Nanobody design against a Psychrobacter transposase DDE domain protein

The target is a transposase DDE domain protein from Psychrobacter piechaudii, possibly a single domain of it. The binder is a 120-residue nanobody.

Target sequence: MGWFYGFKLHAIINHHGELLSIRVTPGNIDDREPLRQRLANDIFGKLFGDRGYVSQDLKDKLFNDFNIDFLCTRQKCSSPFRILCNCNLLTEYKQLHKIWESL

Starting nanobody: QVQLQESGGGLVQPGGSLRLSCAASGSFRRIYESGWYRQAPGKQREQVATIYDDDDTEYADSVKGRFTISRDNAKNTVYLQMNSLKPEDTAVYYCNADALISETTLEESWGQGTQVTVSS

Structure prediction before any mutation:
């Protein structure tokens, strides 16, 4: 059995709630790893995530490679179902995150 | 980290005006997004007005045309000008802000609230 910690789902959605990108990882993989790979390759503009995605290296990479302005909230999310928002406004992310958590 | 202090609440007659202020202090780079919420007894907290990073604004339908949100970035203060006040506007008004505490990270804070009472 290779999955010691179960699985995590990482999803990027837009302000309409439409799925733009998705990746499943083993639960022991760093939360930021999908963003280091290809999760955000096809988006631009603003990206909002939770505290588990905080990284100055990622902020620099996403800006330099994709012109993404990446900001994270301090809210820690322990759920294996993680969302990021390619949204125009922080408030949109907060509203979608609240809906997501209620599911 | 980030503290918010509201002021300007009080008792006013219907048709009157009040100006609420919310001053942010503590350790942060700048205020990113801020706004006002209100809660009347027995009701859920509701959004009243928001001012975004690009200075765009959003208002609850019930206050459009009567309330105006603004900010002074040099003072780290957000304002709510409330005109043509009605008894329905009676509530505790809360300031809310998201501040950049680093290049990567936003911190949300709430004020303790200020009472606004509109009554004869």
């Amino acid at each position: 059995m290779g999955w010691f910690y179960g699985f995590k789902l990482h999803a990027i959605i837009n302000h309409h709630g439409e799925l733009l990108s998705i990746r499943v990882t083993p639960g022991n993989i760093d939360d930021r790893e999908p963003l280091r790979q290809r999760l955000a390759n096809d988006i631009f503009g603003k990206l909002f995530g939770d505290r588990g995605y905080v990284s100055q290296d990622l902020k620099d990479k996403l800006f330099n490679d994709f012109n993404i302005d990446f900001l994270c909230t301090r809210q820690k999310c322990s759920s294996p179902f993680r969302i990021l928002c390619n949204c125009n406004l922080l408030t949109e992310y907060k509203q979608l995150h609240k809906i997501w958590e209620s599911l | 980290q980030v503290q918010l202090q509201e002021s300007g609440g009080g008792l006013v007659q219907p048709g009157g005006s009040l100006r609420l202020s919310c001053a942010a202090s503590g350790s942060f780079r700048r205020i990113y997004e801020s706004g006002w919420y209100r809660q009347a007894p027995g009701k859920q907290r509701e959004q009243v007005a928001t001012i975004y990073d690009d200075d765009d604004t959003e208002y609850a339908d019930s206050v459009k045309g009567r309330f105006t949100i603004s900010r002074d970035n040099a003072k780290n203060t957000v304002y709510l000008q409330m005109n043509s006040l009605k008894p329905e506007d009676t509530a505790v008004y809360y300031c809310n802000a998201d501040a950049l505490i680093s290049e990567t990270t936003l911190e949300e804070s709430w004020g303790q609230g200020t009472q606004v009472t509109v009554s004869s």

The site combines target strand residues (including Phe48, Leu71 and Cys72), loop residues (Arg74, Leu89) and helix residues (Gln56, Lys59, Leu90, Thr91, Lys94). The nanobody meets it mainly through CDR3, with help from CDR1 and CDR2. Numbering runs sequentially along each chain and follows no antibody scheme.

All structures and outcomes here are computed, not measured, so real binding may differ. Each variant is made from and compared with the parent, meaning the best design up to that point. Mutations are always in the nanobody.

1. Tyr32 to Phe, in CDR1, gives a large predicted loss. The parent's tyrosine rests against target Leu71 and Leu90, whereas the variant cannot be placed reliably on the target. Only a hydroxyl is removed, and it has no hydrogen bond to the target in the parent, so the contacts leave the loss unexplained.

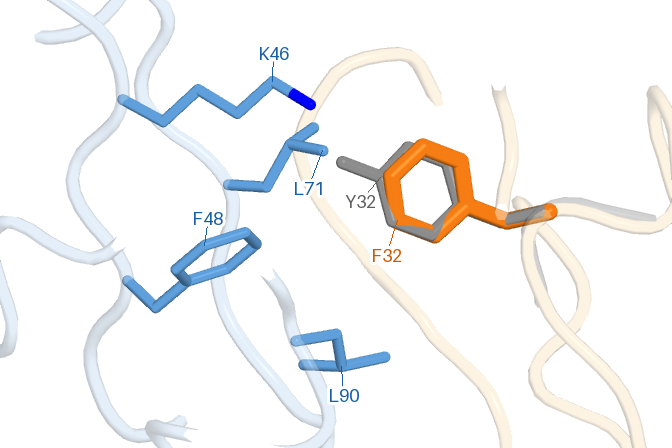
Tyr32 to Phe near target Lys46, Phe48, Leu71 and Leu90, with the old side chain gray, the new one orange and the target's residues blue. Only one of the repeated predictions is pictured each time, with dashes for its possible hydrogen bonds; the text counts only contacts that most of the models share.

2. Leu106 to Val, in CDR3, leaves predicted affinity about level, and the parent stays. Valine keeps the backbone hydrogen bonds to target Cys72 and Arg74 and the contact with Leu90, but trades Phe48 and Leu71 for Thr73. Binder Glu33 gains a hydrogen bond to the Leu90 backbone. These gains may offset the shorter reach of the side chain.

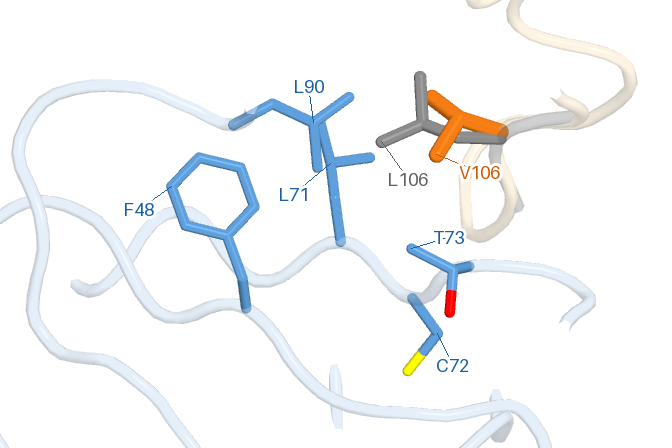
Leu106 to Val beside target Phe48, Leu71, Thr73 and Leu90.

3. Thr104 to Ser, in CDR3, scores below the parent. Serine retains the backbone bond to target Cys72 and the contact with Lys59, but no longer touches Gln56. Binder Leu100 also leaves target Leu71, although Tyr32 gains a hydrogen bond to target Lys46. Threonine's methyl branch probably helps seat the loop.

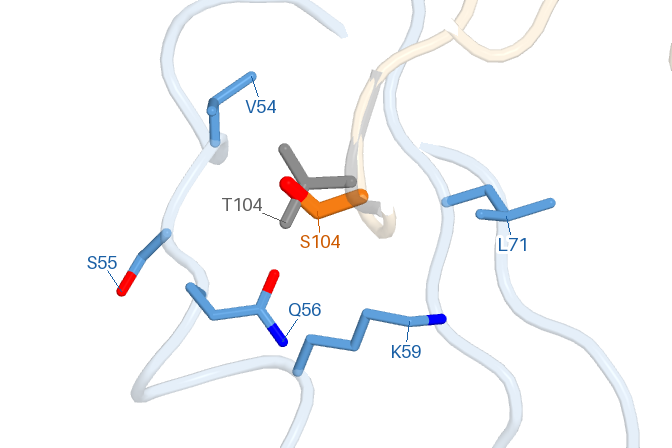
Thr104 to Ser beside target Gln56, Lys59 and Leu71.

4. With Thr105 to Tyr, in CDR3, computed binding goes down sharply. Threonine touches only target Arg74, while the ring also reaches Val54 and Thr73. Despite some new contacts elsewhere, binder Leu100, Ile101 and Thr104 lose their packing against target Leu71, Arg74 and Gln56, respectively. The bulky ring seems to win its contacts by displacing the rest of the loop.

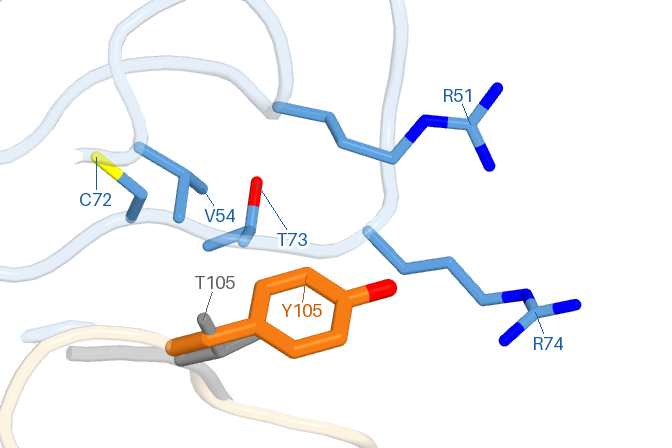
Thr105 to Tyr beside target Val54, Thr73 and Arg74.

5. Thr105 to Val and Glu107 to Arg, both in CDR3, make a variant far inferior by the score. In the parent both residues lie against target Arg74, and Glu107 forms a salt bridge with it. The variant has no dependable binding pose. Placing arginine opposite arginine is a plausible cause, but the effect of losing the threonine hydroxyl cannot be separated from it.

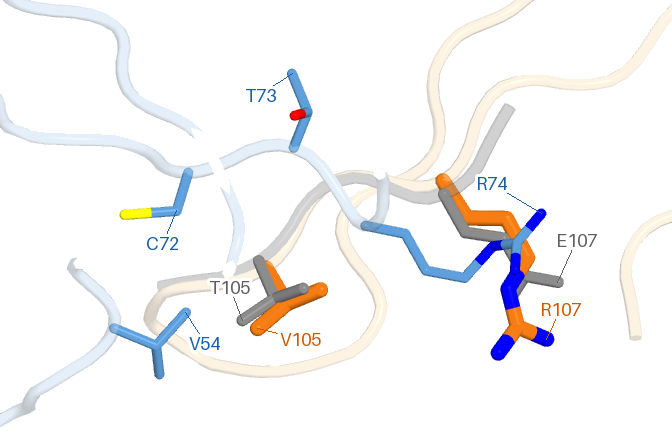
Thr105 to Val and Glu107 to Arg near target Val54, Thr73 and Arg74.

6. Tyr52 to Thr, in CDR2, lowers predicted affinity. Tyrosine covers target Leu89, whereas threonine makes no lasting contact with the target. A large side chain appears necessary to reach this hydrophobic loop residue.

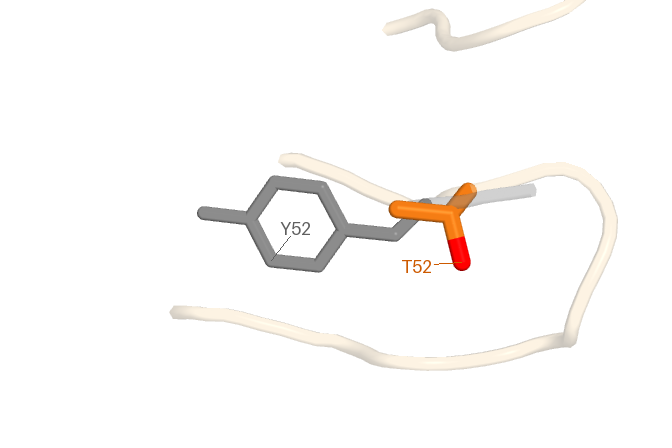
Tyr52 to Thr, with no target residue close enough to be drawn.

7. Leu106 to Thr scores far below the parent. Leucine sits against target Phe48, Leu71 and Leu90, and with threonine the model finds no convincing arrangement. Valine has nearly the same shape and is tolerated, so the likely problem is a polar hydroxyl on this greasy patch.

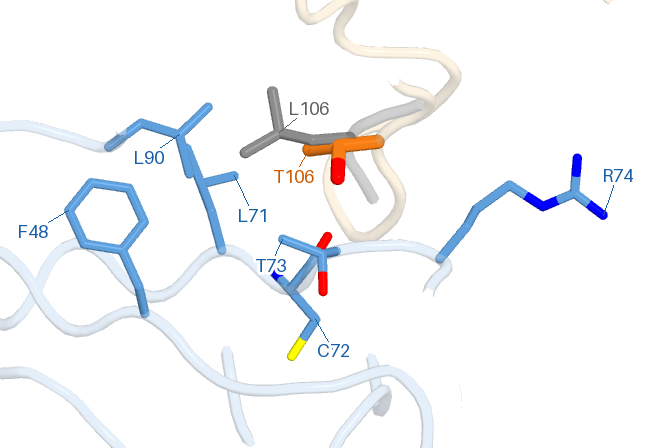
Leu106 to Thr near target Phe48, Leu71 and Leu90.

8. Glu33 to Gln in CDR1 and Tyr52 to Phe in CDR2 bring a predicted gain, and this variant becomes the parent. Glu33 hydrogen-bonds to target Thr91, while the neutral Gln33 bonds instead to Lys46 and the Asn88 backbone. Phe52 still covers target Leu89. Binder Tyr32 moves from target Leu90 to Lys46 and hydrogen-bonds to Asp69, and binder Asp53 forms a salt bridge with Lys46. This polar network may outweigh two losses, binder Asp98's salt bridge to target Lys94 and binder Leu100's contact with target Leu71. Neither mutation can be credited alone.

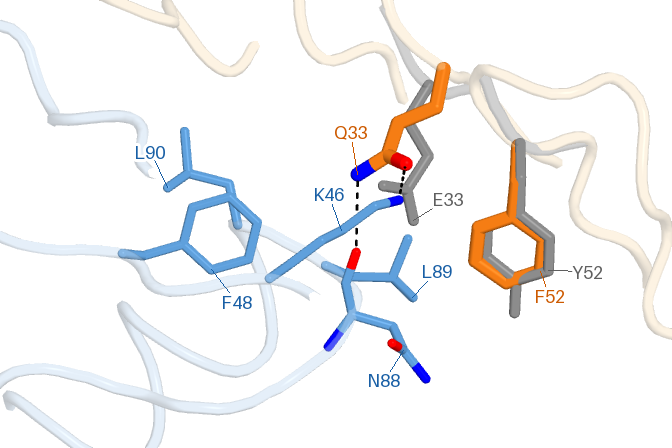
Glu33 to Gln and Tyr52 to Phe near target Lys46, Asn88, Leu89 and Leu90.

9. Gln33 back to Glu, together with Glu103 to Tyr in CDR3, sends computed binding down. Glu103 only grazes the target, whereas Tyr103 lies against Gln56, Lys59 and Asp60 and hydrogen-bonds to the last. Glu33 returns to target Thr91 and binder Asp98 regains its salt bridge, but the network around target Lys46 and Asp69 disappears. Since Phe52 is still present, the network probably depends on Gln33, though the second mutation clouds the comparison.

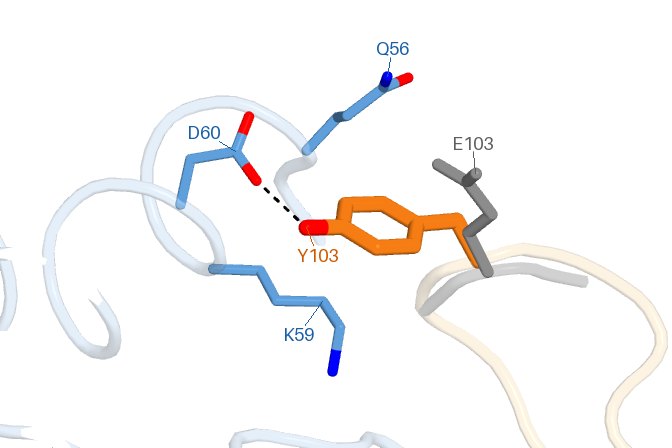
Glu103 to Tyr beside target Gln56, Lys59 and Asp60.

10. Tyr32 to Arg is inferior to the parent by the score. Arginine turns the hydrogen bond with target Asp69 into a salt bridge, but gives up the ring's packing on Lys46 and Leu71. Binder Asp53 also loses its salt bridge to Lys46. A few new contacts elsewhere, and relief of the like-charge approach between Asp53 and Asp69, apparently do not compensate.

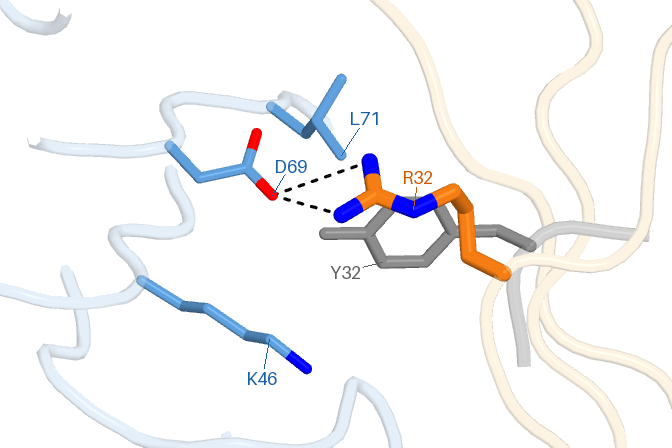
Tyr32 to Arg beside target Lys46, Asp69 and Leu71.

11. For Thr50 to Arg in CDR2 with Glu103 to Gly, predicted affinity falls steeply. Both original residues have only marginal contacts, Thr50 with target Leu89 and Glu103 with Gln56, Lys59 and Leu71, yet the variant has no reliable pose. Arginine might crowd Leu89, or glycine might loosen CDR3, but the contacts do not settle it.

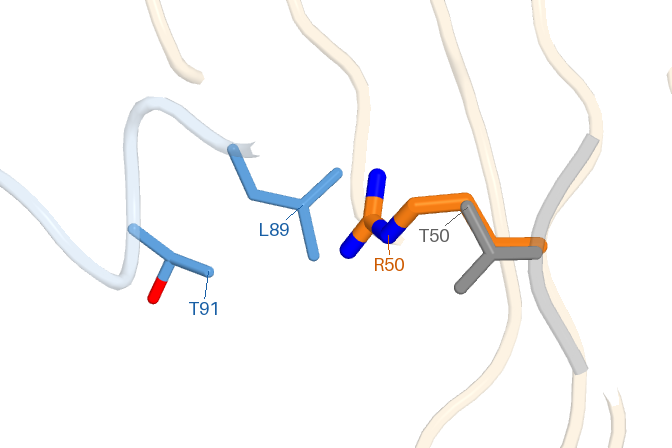
Thr50 to Arg near target Leu89 and Thr91.

12. Thr104 to Tyr plus Leu106 to Tyr produces a large predicted loss. In the parent, both residues bond through their backbones to target Cys72, with Thr104 against Val54 and Gln56 and Leu106 on the hydrophobic patch. The variant's placement is uncertain. Either ring, or both, may be too large for a segment held this close to the target strand.

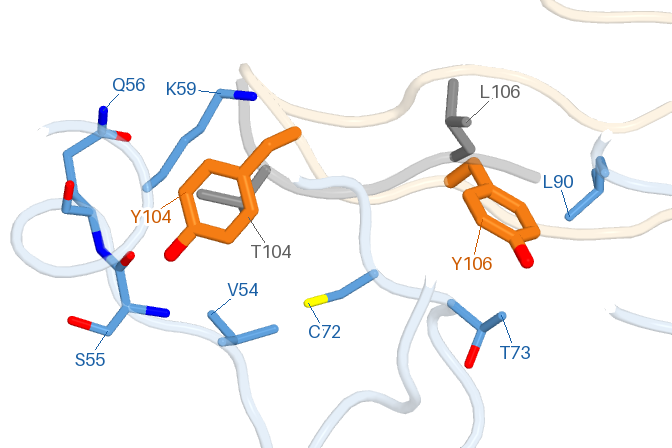
Thr104 to Tyr and Leu106 to Tyr near target Val54, Gln56, Cys72 and Leu90.

13. Gln33 to Tyr with Thr104 to Met scores far below the parent, and no trustworthy pose emerges. Tyrosine removes the amide that bonds to target Lys46 and Asn88, while methionine puts a long, unbranched side chain beside the backbone bond to Cys72. Either could be responsible.

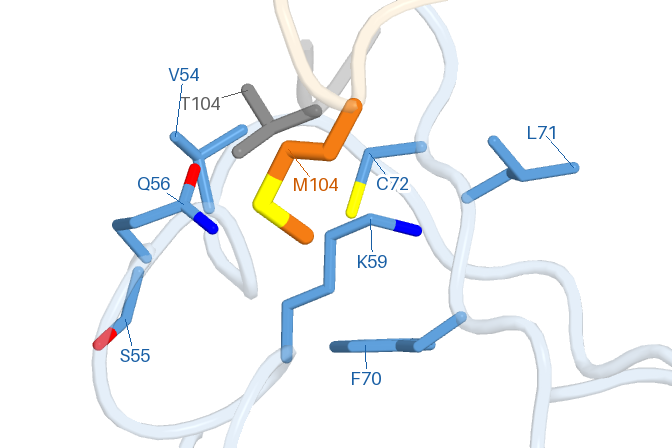
Thr104 to Met near target Val54, Gln56, Lys59 and Cys72.

14. Leu106 to Trp makes computed binding go down a long way. Leucine fits among target Phe48, Leu71 and Leu90, but the tryptophan variant is not docked with any confidence. Hydrophobicity alone seems insufficient here, and the indole probably exceeds the available room.

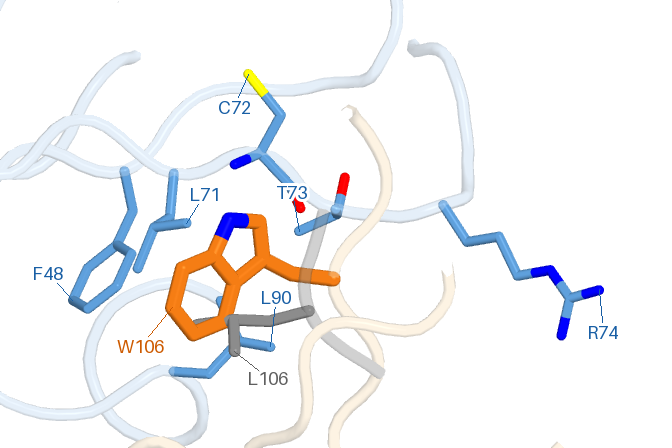
Leu106 to Trp near target Phe48, Leu71, Cys72 and Leu90.

15. With Leu106 to Ile, predicted affinity rises, and the mutation joins Gln33 and Phe52 in the parent. Isoleucine keeps the same contacts with target Phe48, Leu71 and Leu90 and the backbone bond to Cys72. Nearby, binder Leu100 regains target Leu71 and Glu103 hydrogen-bonds to target Gln56. Branching close to the backbone favors an extended chain, so isoleucine may steady the loop while keeping the reach that valine lacks.

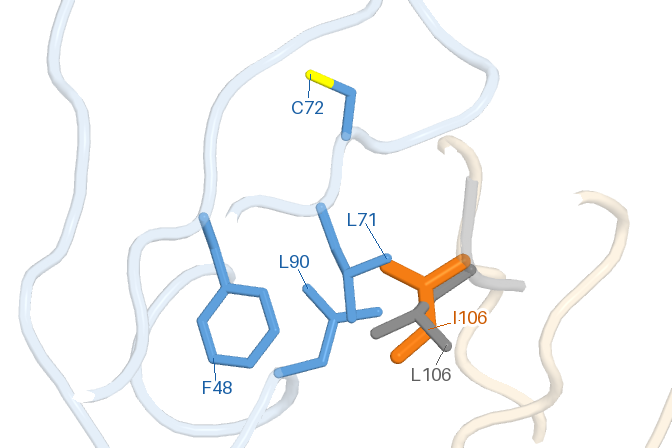
Leu106 to Ile beside target Phe48, Leu71, Cys72 and Leu90.

16. Asp98 to Leu, in CDR3, is far inferior by the score. Aspartate touches target Leu90 and hydrogen-bonds to its backbone, and the variant yields no credible pose. Although the neighbor is hydrophobic, a leucine side chain cannot make that bond, which probably helps anchor CDR3.

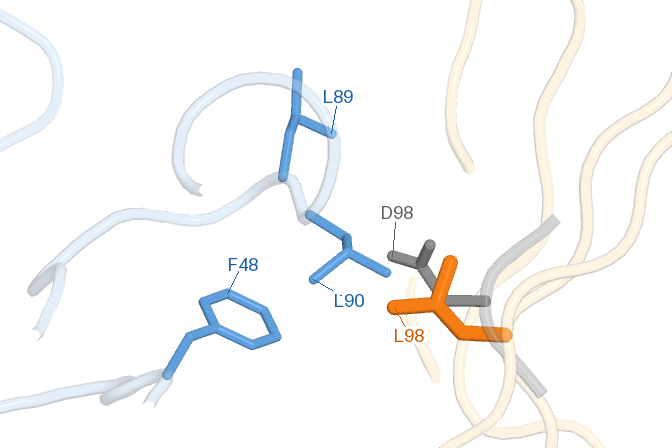
Asp98 to Leu near target Phe48, Leu89 and Leu90.

17. Thr105 to Asn and Glu108 to Asp, both in CDR3, cause a heavy predicted loss. In the parent, Thr105 lies against target Arg74, while Glu108 touches Leu90 and hydrogen-bonds to both the side chain and backbone of Thr91. The variant cannot be positioned reliably. Aspartate may be too short to reach Thr91, though asparagine could also be the cause.

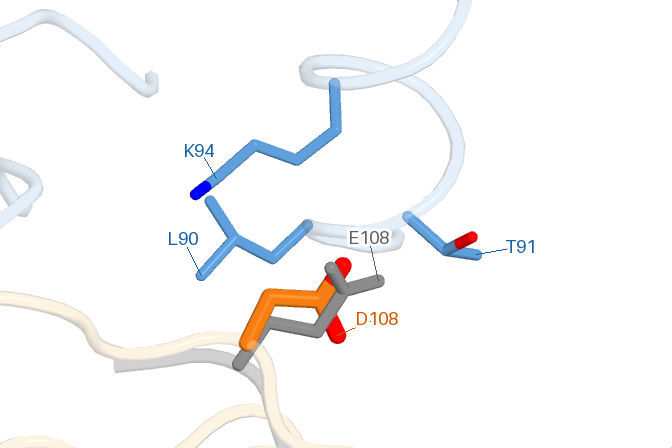
Glu108 to Asp near target Leu90, Thr91 and Lys94.

18. Under Glu103 to Asp and Thr104 to Asp, predicted affinity falls markedly. Asp103 loses the hydrogen bond to target Gln56, and Asp104 shifts from Gln56 to Val54 while keeping its backbone bond to Cys72. Farther away, binder Gln33 loses both hydrogen bonds and Asp53 loses its salt bridge. The pair seems to unsettle the wider interface, with neither mutation singled out.

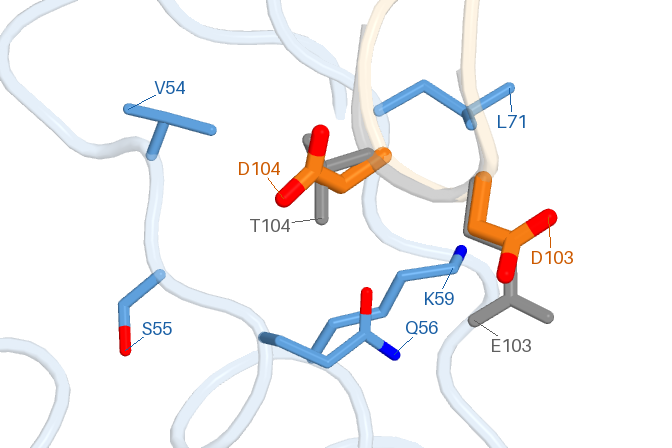
Glu103 to Asp and Thr104 to Asp beside target Val54, Gln56 and Lys59.

The best design overall is variant 15, carrying Glu33 to Gln, Tyr52 to Phe and Leu106 to Ile. It scores above the starting nanobody, and its interface is predicted with confidence.

Final nanobody: QVQLQESGGGLVQPGGSLRLSCAASGSFRRIYQSGWYRQAPGKQREQVATIFDDDDTEYADSVKGRFTISRDNAKNTVYLQMNSLKPEDTAVYYCNADALISETTIEESWGQGTQVTVSS

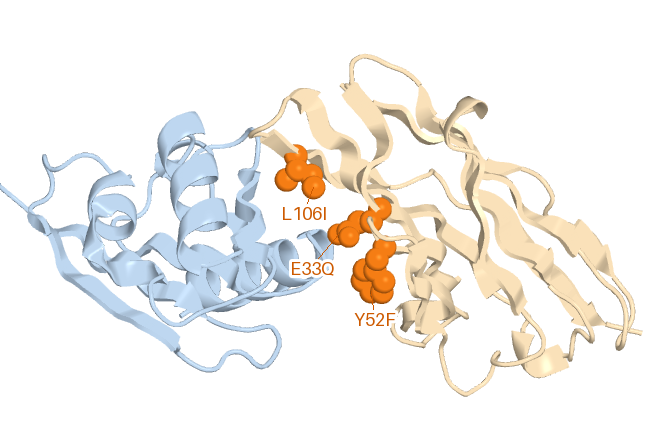
The final complex, with the target pale blue, the binder pale orange and the side chains that differ from the start as orange spheres.

The predictions favor a CDR3 that pairs with target Cys72 through the backbones of binder positions 104 and 106. Position 106 needs a medium aliphatic side chain against target Phe48, Leu71 and Leu90. Isoleucine does best, leucine and valine are tolerated, and threonine and tryptophan are to be avoided. Threonine is preferred to serine at 104 and to tyrosine at 105.

Around this core, the predictions favor binder Tyr32, Gln33 and Asp53 in a polar network with target Lys46, Asp69 and Asn88, and an aromatic ring at binder position 52 over target Leu89. Binder Asp98 is worth keeping for its bond to the Leu90 backbone. So, on the weaker evidence of paired mutations, are binder Glu103, Glu107 and Glu108, facing target Gln56, Arg74 and Thr91. Bulky additions at 104 to 106 are disfavored, as are new local contacts that come at the expense of the network around Lys46.